Client: The target is WAPL (Wings apart-like protein) from Andropogoneae grasses, possibly a single domain. Its site is a mostly helical surface with adjoining loops, and the binder is an antibody Fv.

Target: MEAEEYGEMMESVDEVTFALDELRPAAQKRTRRASLLALRGICASAERRRVLRSQGLVQQIIDAILVLDIDDPPCAIAAGALLFVLASDVSTS

Starting design: VH: QVQLQQSGAELVKPGASVKLSCKASGYASTTPYSYWVKQRPGQGLEWIGEITIPRDKTNFNEKFKSKATLTVDKSSSTAYMQLSSLTSEDSAVYYCTRGIVLDYWGQGTLVTVSA VL: DIQMTQSPASLSVSVGETVTITCRASENVGKYLAWYQQKQGKSPQLLVYAVSILADGVPSRFSGSGSGTQYSLKINSLQSEDFGSYYCQHSYTEPITFGGGTKLEIK

Predicted complex (target, then binder):
């Protein structure tokens, strides 16, 4: 793997893991919307989704959403949009 | 496929300390949380605490706050737990686990505290 | 701390039977409920998370259900590889706590 590609991969991994830390079940609920929106932004790029999938992070994002007890409409919309985008890559399996 | 590899068994004397390690590889190495769980022989599971890897933030079960110290070496994807002032009550298997839903588990490290 | 009270503590059953293990939380834990299987001499393995979602590779004879403070793990048509111990676990608040376990033995 070329150094430039490795650096871009690690940047995407770092961004996702920071956002996931704020979505864990024991974390504060007030940061959920910002974290879900950050993940949606990261996952909007097909290139970044492929990197995250190769690192096993797509499943971690899905798991984080599925365990959340979301009762806030903006969070629900962000979570739904994120799940839709991640499911749209079915053909990349 | 082993994605969490724990350090080998420890036989130690009361009053000593021990440092256990847990090296993540593959998909486990990108998960943001590292947890530690205690299981005494023939007993259930107790959560010791966690360290969030992006921020090095620790949270502990109150029972273990003065017993355990958690650290992470991000460059080697290795989590550590140090147990201090060991007594026979600390004789157990210690598991590391990772993932949003604790889907990665190490093989366990047996610690035996014996005079 | 949220206490997880699991029942039964042990159960002796035959292959092919249907088993239900229950878990009561001292407070509402919502969707933050998981089940683990531990075979003798092995590490725990995730079976179910978010109450009812099967972990990857878990056979469909396992199912989870419940809400609020009452949760169940059901094993239909028990197989020989299903014997071992089962633990519920909440992740609603810290500390994360496990149930006391249910040991499932061959009759």
């Amino acid at each position: 793997m070329e150094a430039e590609e490795y650096g871009e991969m690690m940047e995407s991994v770092d961004e996702v893991t920071f956002a996931l830390d704020e979505l864990r079940p024991a974390a504060q609920k007030r940061t959920r919307r910002a974290s879900l929106l950050a993940l949606r932004g990261i996952c909007a790029s097909a290139e970044r989704r492929r990197v995250l999938r190769s690192q096993g992070l797509v499943q971690q994002i899905i798991d984080a959403i599925l365990v959340l007890d979301i009762d806030d409409p903006p969070c629900a919309i962000a979570a739904g949009a994120l799940l839709f985008v991640l499911a749209s890559d079915v053909s990349t399996s | 496929q082993v994605q969490l590899q724990q350090s080998g068994a420890e036989l130690v004397k009361p009053g000593a300390s021990v440092k256990l390690s847990c090296k993540a590889s593959g998909y486990a190495s990108t998960t943001p949380y590292s947890y530690w769980v205690k299981q005494r022989p023939g007993q259930g599971l107790e959560w010791i605490g966690e360290i969030t890897i992006p921020r090095d933030k620790t949270n502990f079960n109150e029972k273990f706050k003065s017993k355990a110290t958690l650290t992470v070496d991000k460059s080697s994807s290795t989590a550590y737990m140090q147990l201090s002032s060991l007594t026979s009550e600390d004789s157990a298997v210690y598991y590391c686990t990772r993932g949003i839903v604790l889907d990665y588990w190490g093989q366990g490290t047996l610690v035996t505290v014996s005079a | 701390d949220i206490q997880m009270t699991q029942s039964p503590a042990s159960l002796s059953v035959s292959v092919g039977e249907t088993v239900t293990i229950t878990c009561r939380a001292s407070e509402n834990v919502g969707k933050y409920l998981a089940w683990y299987q531990q075979k003798q001499g092995k590490s725990p393995q995730l079976l179910v998370y978010a109450v009812s979602i099967l972990a990857d590779g878990v056979p469909s004879r396992f199912s989870g259900s419940g809400s609020g403070t009452q949760y169940s793990l059901k094993i239909n048509s028990l197989q020989s590889e299903d014997f071992g111990s089962y633990y519920c676990q909440h992740s609603y608040t810290e500390p994360i706590t496990f149930g006391g376990g249910t040991k499932l033995e061959i009759k």

Consultant: Every structure and binding outcome here is computed, not measured. Numbering runs sequentially along each chain. Binder residues are marked heavy or light; all others are the target's. Each trial builds on the best design so far, the parent.

Client: What does heavy T52S/Y104E with light E94Q do?

Consultant: Computed binding goes down. Heavy Ser52 loses threonine's contacts with Asp21 and Arg24, heavy Glu104 no longer grazes Gln60, and neutral light Gln94 gives up the salt bridge to Arg24. Any of these could contribute.

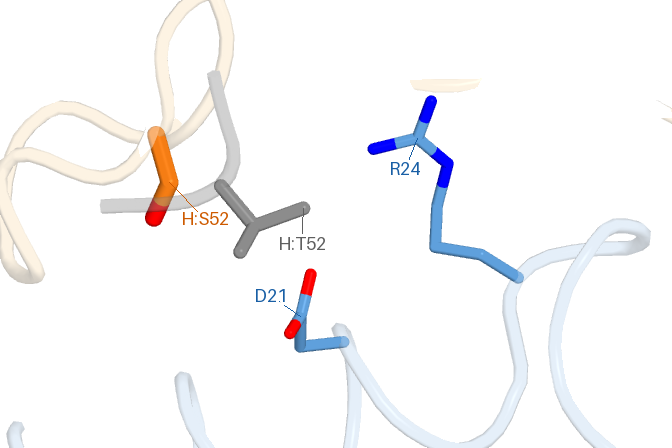
Heavy T52S near Asp21 and Arg24, with the old side chain gray, the new orange and target residues blue. Here and below, any dashes link polar atoms that lie close in one sampled model; the text goes by what most predictions agree on, which may be fewer bonds.

Client: And heavy Y27Q/E50W?

Consultant: It is predicted to be tolerated, without a gain, so the parent stays. Heavy Gln27 lies against Gln55 and Gly56 as tyrosine does. Heavy Trp50 trades a salt bridge to Arg24 for packing, which may compensate.

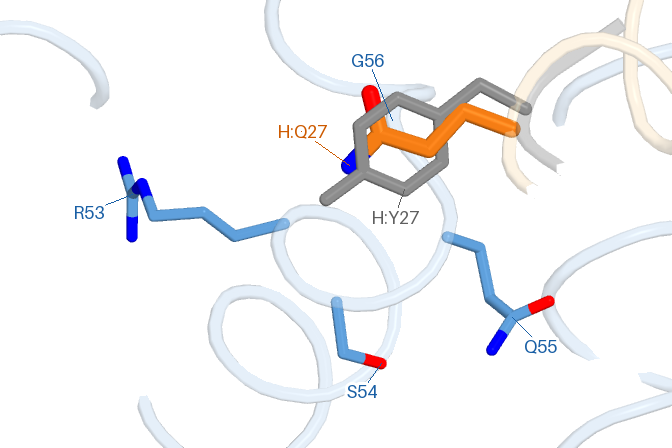
Heavy Y27Q beside Gln55 and Gly56.

Client: What about heavy T52Y/V101L?

Consultant: A large predicted loss. In the parent, heavy Thr52 meets Asp21 and Arg24, and heavy Val101 meets Asp63. The variant cannot be placed reliably, so contacts offer no explanation.

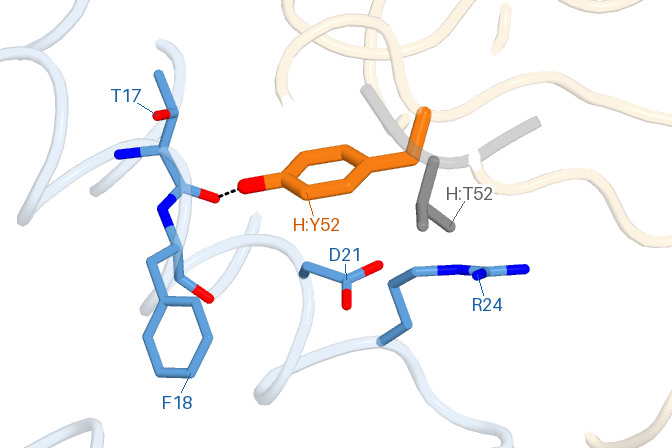
Heavy T52Y near Thr17, Phe18, Asp21 and Arg24.

Client: How does heavy Y33F/T52V fare?

Consultant: Computed binding is about unchanged, and the parent stays. Heavy Phe33 lacks the hydroxyl that bonds to Leu20's backbone but rests against Leu20, Asp21 and Arg24, while heavy Val52 keeps only Asp21. That hydrogen bond seems dispensable.

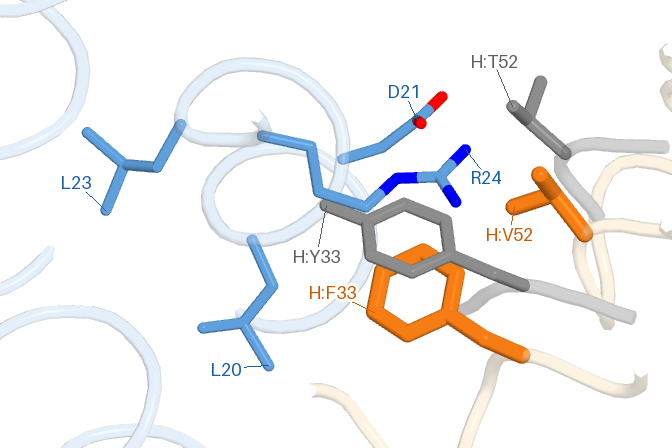
Heavy Y33F/T52V around Leu20, Asp21 and Arg24.

Client: Heavy Y33Q with light S91I?

Consultant: This is predicted to weaken binding. Heavy Gln33 retains only Arg24, and heavy Ile100 loses Leu20 and its backbone bond to Gln60. Light Ile91 sits more firmly on Pro25, apparently without offsetting those losses.

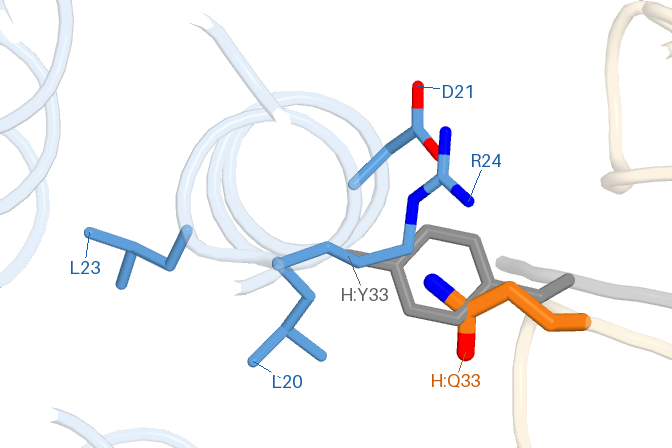
Heavy Y33Q near Leu20, Asp21 and Arg24.

Client: What happens with heavy Y33F/I100Y?

Consultant: It is expected to be a stronger binder and becomes the parent. In CDR-H3, heavy Tyr100 keeps isoleucine's packing with Leu20, Asp63 and Ala64, adds Arg24, and hydrogen-bonds to the backbones of Leu23 and Arg24. Heavy Phe33 again packs without its hydrogen bond. Tyrosine's longer reach and polar tip plausibly help, though neither substitution appears alone.

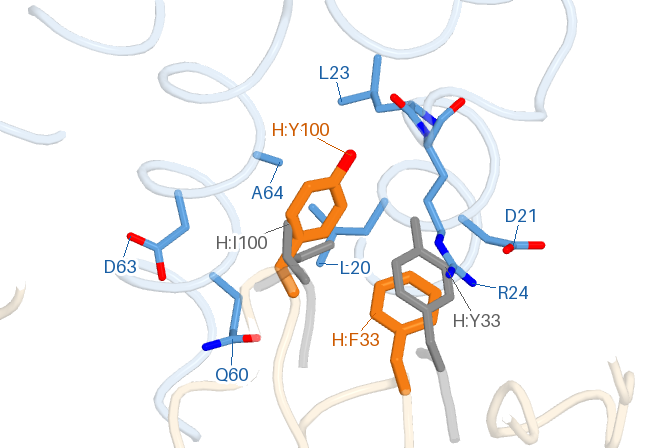
Heavy Y33F/I100Y among Leu20, Leu23, Arg24, Gln60 and Ala64.

Client: And heavy T30Y/F33K/V101R?

Consultant: A predicted loss. The pose shifts, and heavy Tyr30 lacks threonine's bond to the Gln55 backbone. Heavy Lys33 and heavy Arg101 form salt bridges with Asp21 and Asp63 respectively, but the lysine replaces ring packing with a positive charge near Arg24, which may repel it.

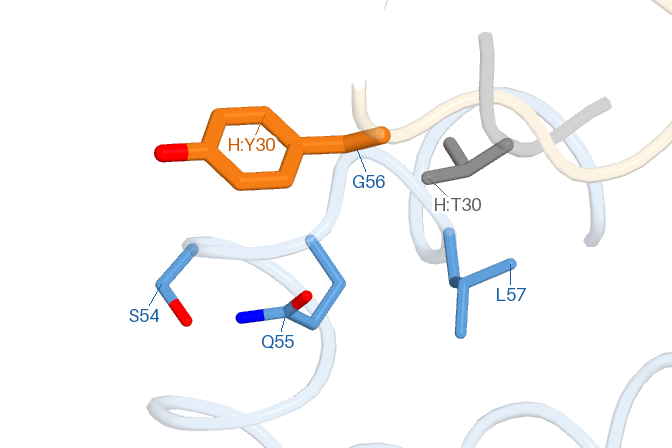
Heavy T30Y beside Gln55, Gly56 and Leu57.

Client: What of heavy F33L/Y100I?

Consultant: It is expected to be a weaker binder. Heavy Leu33 loses Leu20 and Asp21, and heavy Ile100 cannot bond to the Leu23 and Arg24 backbones. This patch appears to prefer rings at one or both positions.

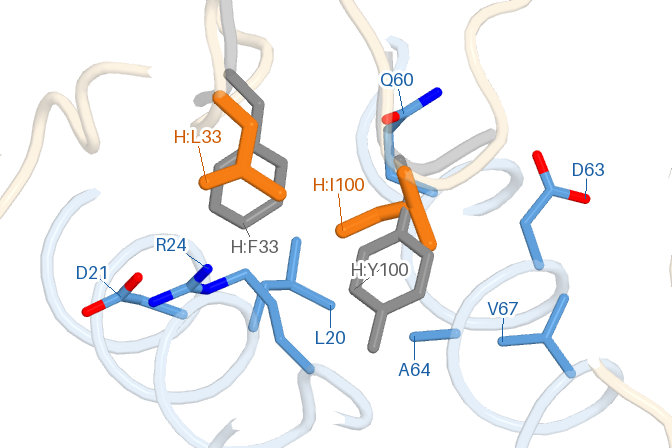
Heavy F33L/Y100I among Leu20, Asp21, Arg24 and Gln60.

Client: Heavy Y27K/Y35K?

Consultant: The pair is predicted to be damaging. Heavy Lys27 only brushes Gln55, where tyrosine covers Gln55 and Gly56. Heavy Lys35 loses a faint contact with Arg24, whose charge it shares.

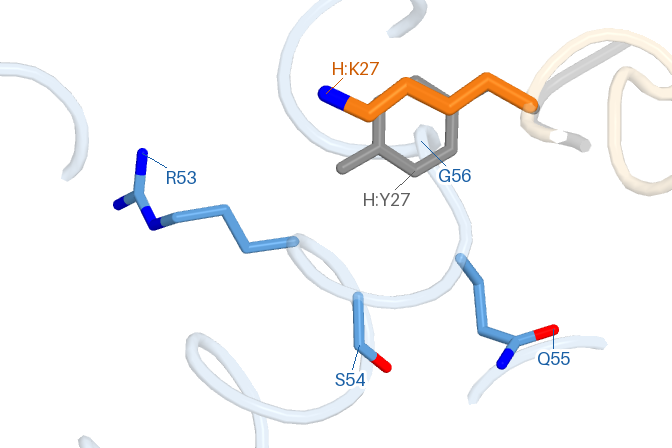
Heavy Y27K beside Gln55 and Gly56.

Client: How about heavy T52I with light I53V/P95S?

Consultant: Computed binding goes up, and all three carry forward. Heavy Ile52 touches Asp21 as threonine does, light Val53 recedes from Leu66, and light Ser95, like proline, makes no lasting contact. Light Glu94 picks up Ala26, but the contacts hardly explain the gain.

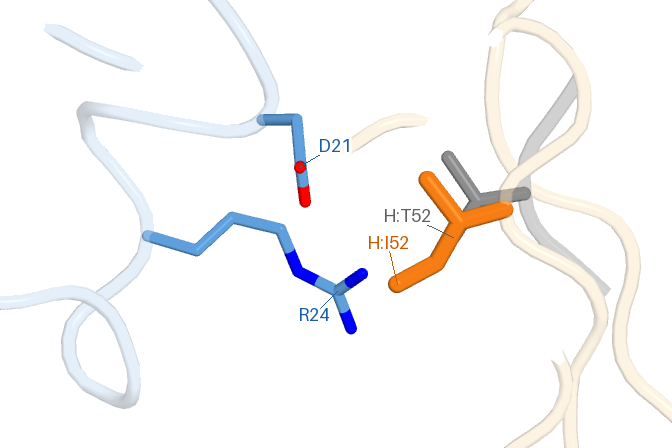
Heavy T52I near Asp21 and Arg24.

Client: And heavy P54V with light K31R?

Consultant: This is predicted to be advantageous, giving a new parent. In CDR-H2, heavy Val54 adds Asp14 to proline's contacts with Thr17 and Phe18, and heavy Lys74 in the framework gains a salt bridge to Asp14. Light Arg31 keeps the bond to Leu66's backbone, loses the one to Leu68 and lies against acidic Asp69. Either region could supply the benefit.

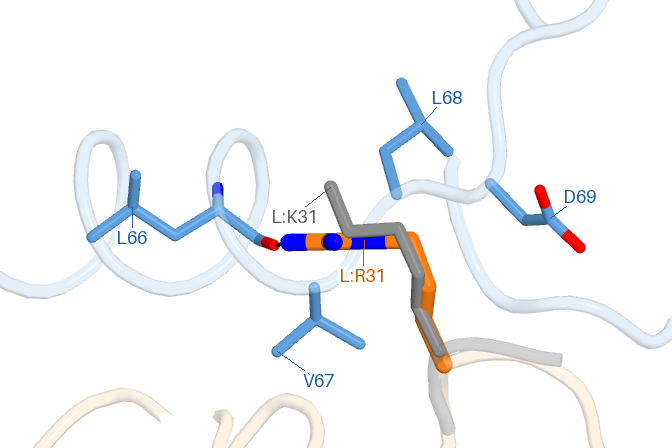
Light K31R beside Leu66, Leu68 and Asp69.

Client: What does heavy F33Y/I52T with light R31K do?

Consultant: Computed binding goes down sharply. Heavy Tyr33 adds hydrogen bonds to Leu20 and Asp21, but heavy Thr52 scarcely reaches Asp21, light Lys31 loses Asp69, and heavy Val54 loses Asp14. The extra bonds apparently cannot make up for lost packing.

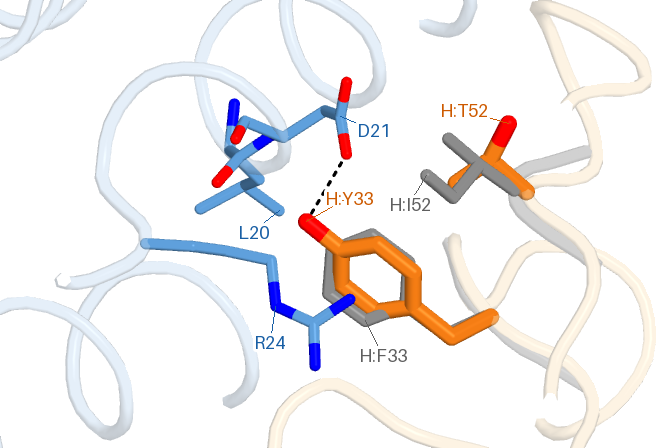
Heavy F33Y/I52T around Leu20, Asp21 and Arg24.

Client: Heavy Y27S with light A50W?

Consultant: It is expected to be a much weaker binder. Small heavy Ser27 gives up most of tyrosine's contact with Gln55 and Gly56, and its CDR-H1 neighbors lose Leu57 and Gln60. Light Trp50 reaches Asp63 as well as Val67, though its bulk might disturb the fit.

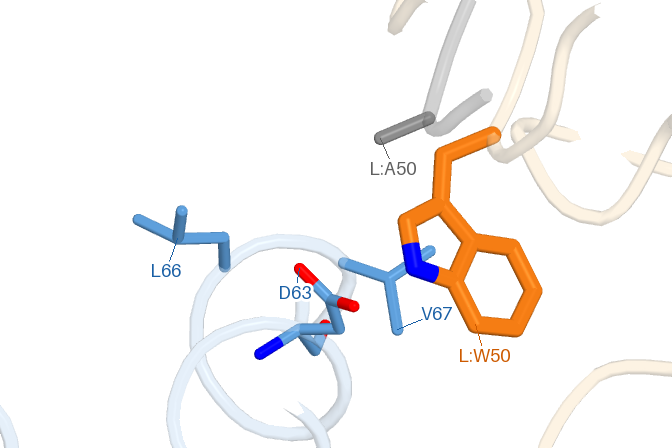
Light A50W near Asp63, Leu66 and Val67.

Client: What about heavy T30L/V54H/R55G?

Consultant: This trial is predicted to weaken binding greatly. Heavy Leu30 loses Gln55 and Leu57, including the backbone bond, and heavy His54 keeps only Thr17. Heavy Gly55 has no side chain to cover Phe18 or pair with Asp21 and Glu22. All three are plausible causes.

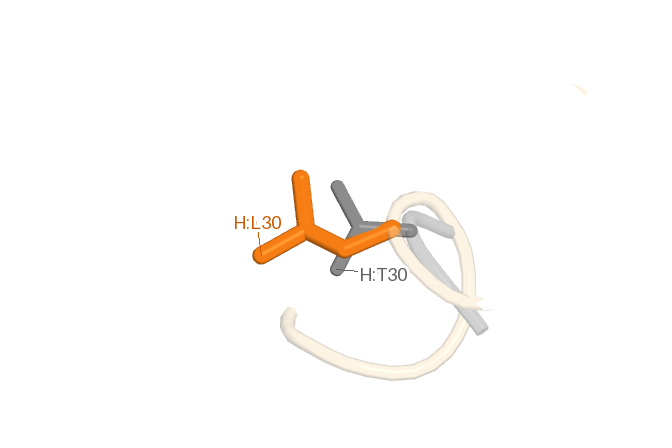
Heavy T30L, with the old binder laid onto the new pose and no target residue close enough to draw.

Client: And heavy Y27V/R55Y with light Y92W?

Consultant: The predicted loss is large. Heavy Tyr55 still covers Phe18, but a hydrogen bond to Asp21 replaces arginine's salt bridges, suggesting that charge matters here. Heavy Val27 also loses Gln55, while light Trp92 merely skims Pro25, as tyrosine does, and Ala26.

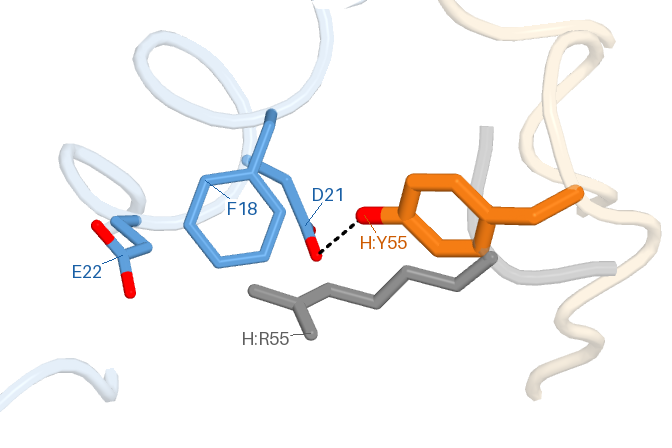
Heavy R55Y beside Phe18, Asp21 and Glu22.

Client: How does heavy V54N with light Y49N fare?

Consultant: It is predicted to be damaging. Heavy Asn54 hydrogen-bonds to Thr17 but loses valine's packing across Asp14, Thr17 and Phe18. Light Asn49 preserves the bond to Asp63 but leaves Leu66 and Val67. Small amides probably cover these partly hydrophobic patches poorly.

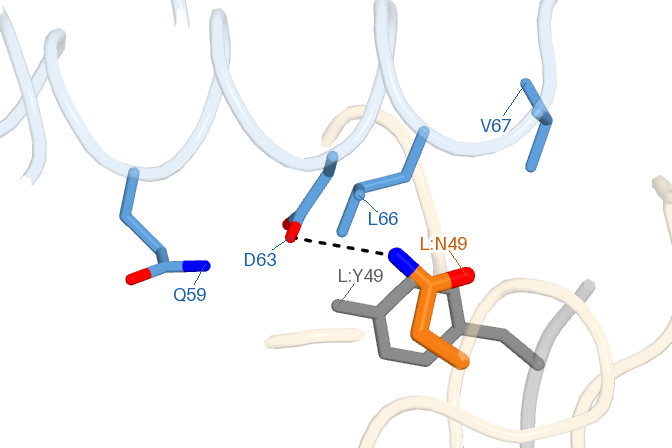
Light Y49N near Asp63, Leu66 and Val67.

Client: Which design is best overall?

Consultant: The one carrying heavy Y33F/T52I/P54V/I100Y and light K31R/I53V/P95S. It is expected to be a much stronger binder than the start, with moderate confidence in its modelled interface.

Final design: VH: QVQLQQSGAELVKPGASVKLSCKASGYASTTPFSYWVKQRPGQGLEWIGEIIIVRDKTNFNEKFKSKATLTVDKSSSTAYMQLSSLTSEDSAVYYCTRGYVLDYWGQGTLVTVSA VL: DIQMTQSPASLSVSVGETVTITCRASENVGRYLAWYQQKQGKSPQLLVYAVSVLADGVPSRFSGSGSGTQYSLKINSLQSEDFGSYYCQHSYTESITFGGGTKLEIK

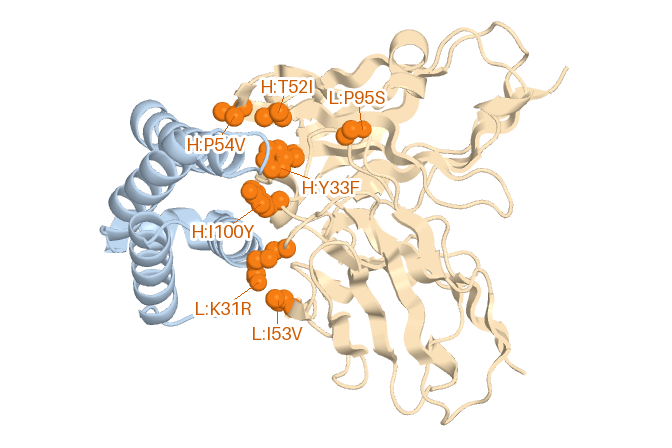
The final complex, with the target pale blue, the binder pale orange and side chains that differ from the start as orange spheres.

Client: What does this target want from a binder?

Consultant: The substitutions come in groups, so individual preferences are inferences. Around Leu20, Asp21 and Arg24, the predictions favor the aromatic pair of heavy Phe33 and heavy Tyr100, the latter bonding to target backbone. Along Asp14 to Glu22, they favor branched, nonpolar heavy Ile52 and heavy Val54, with positive heavy Arg55 and heavy Lys74 meeting the acids. Near Gln55, they favor heavy Thr30's hydrogen bond and tyrosine or glutamine at heavy 27. Across Asp63 to Asp69, they favor light Tyr49's ring and light Arg31.

They disfavor combinations that remove the ring at heavy 33, strip the charge from heavy 55, or put bulky rings at heavy 52 or light 50. Above all, they argue against giving up close packing merely to add a hydrogen bond or salt bridge.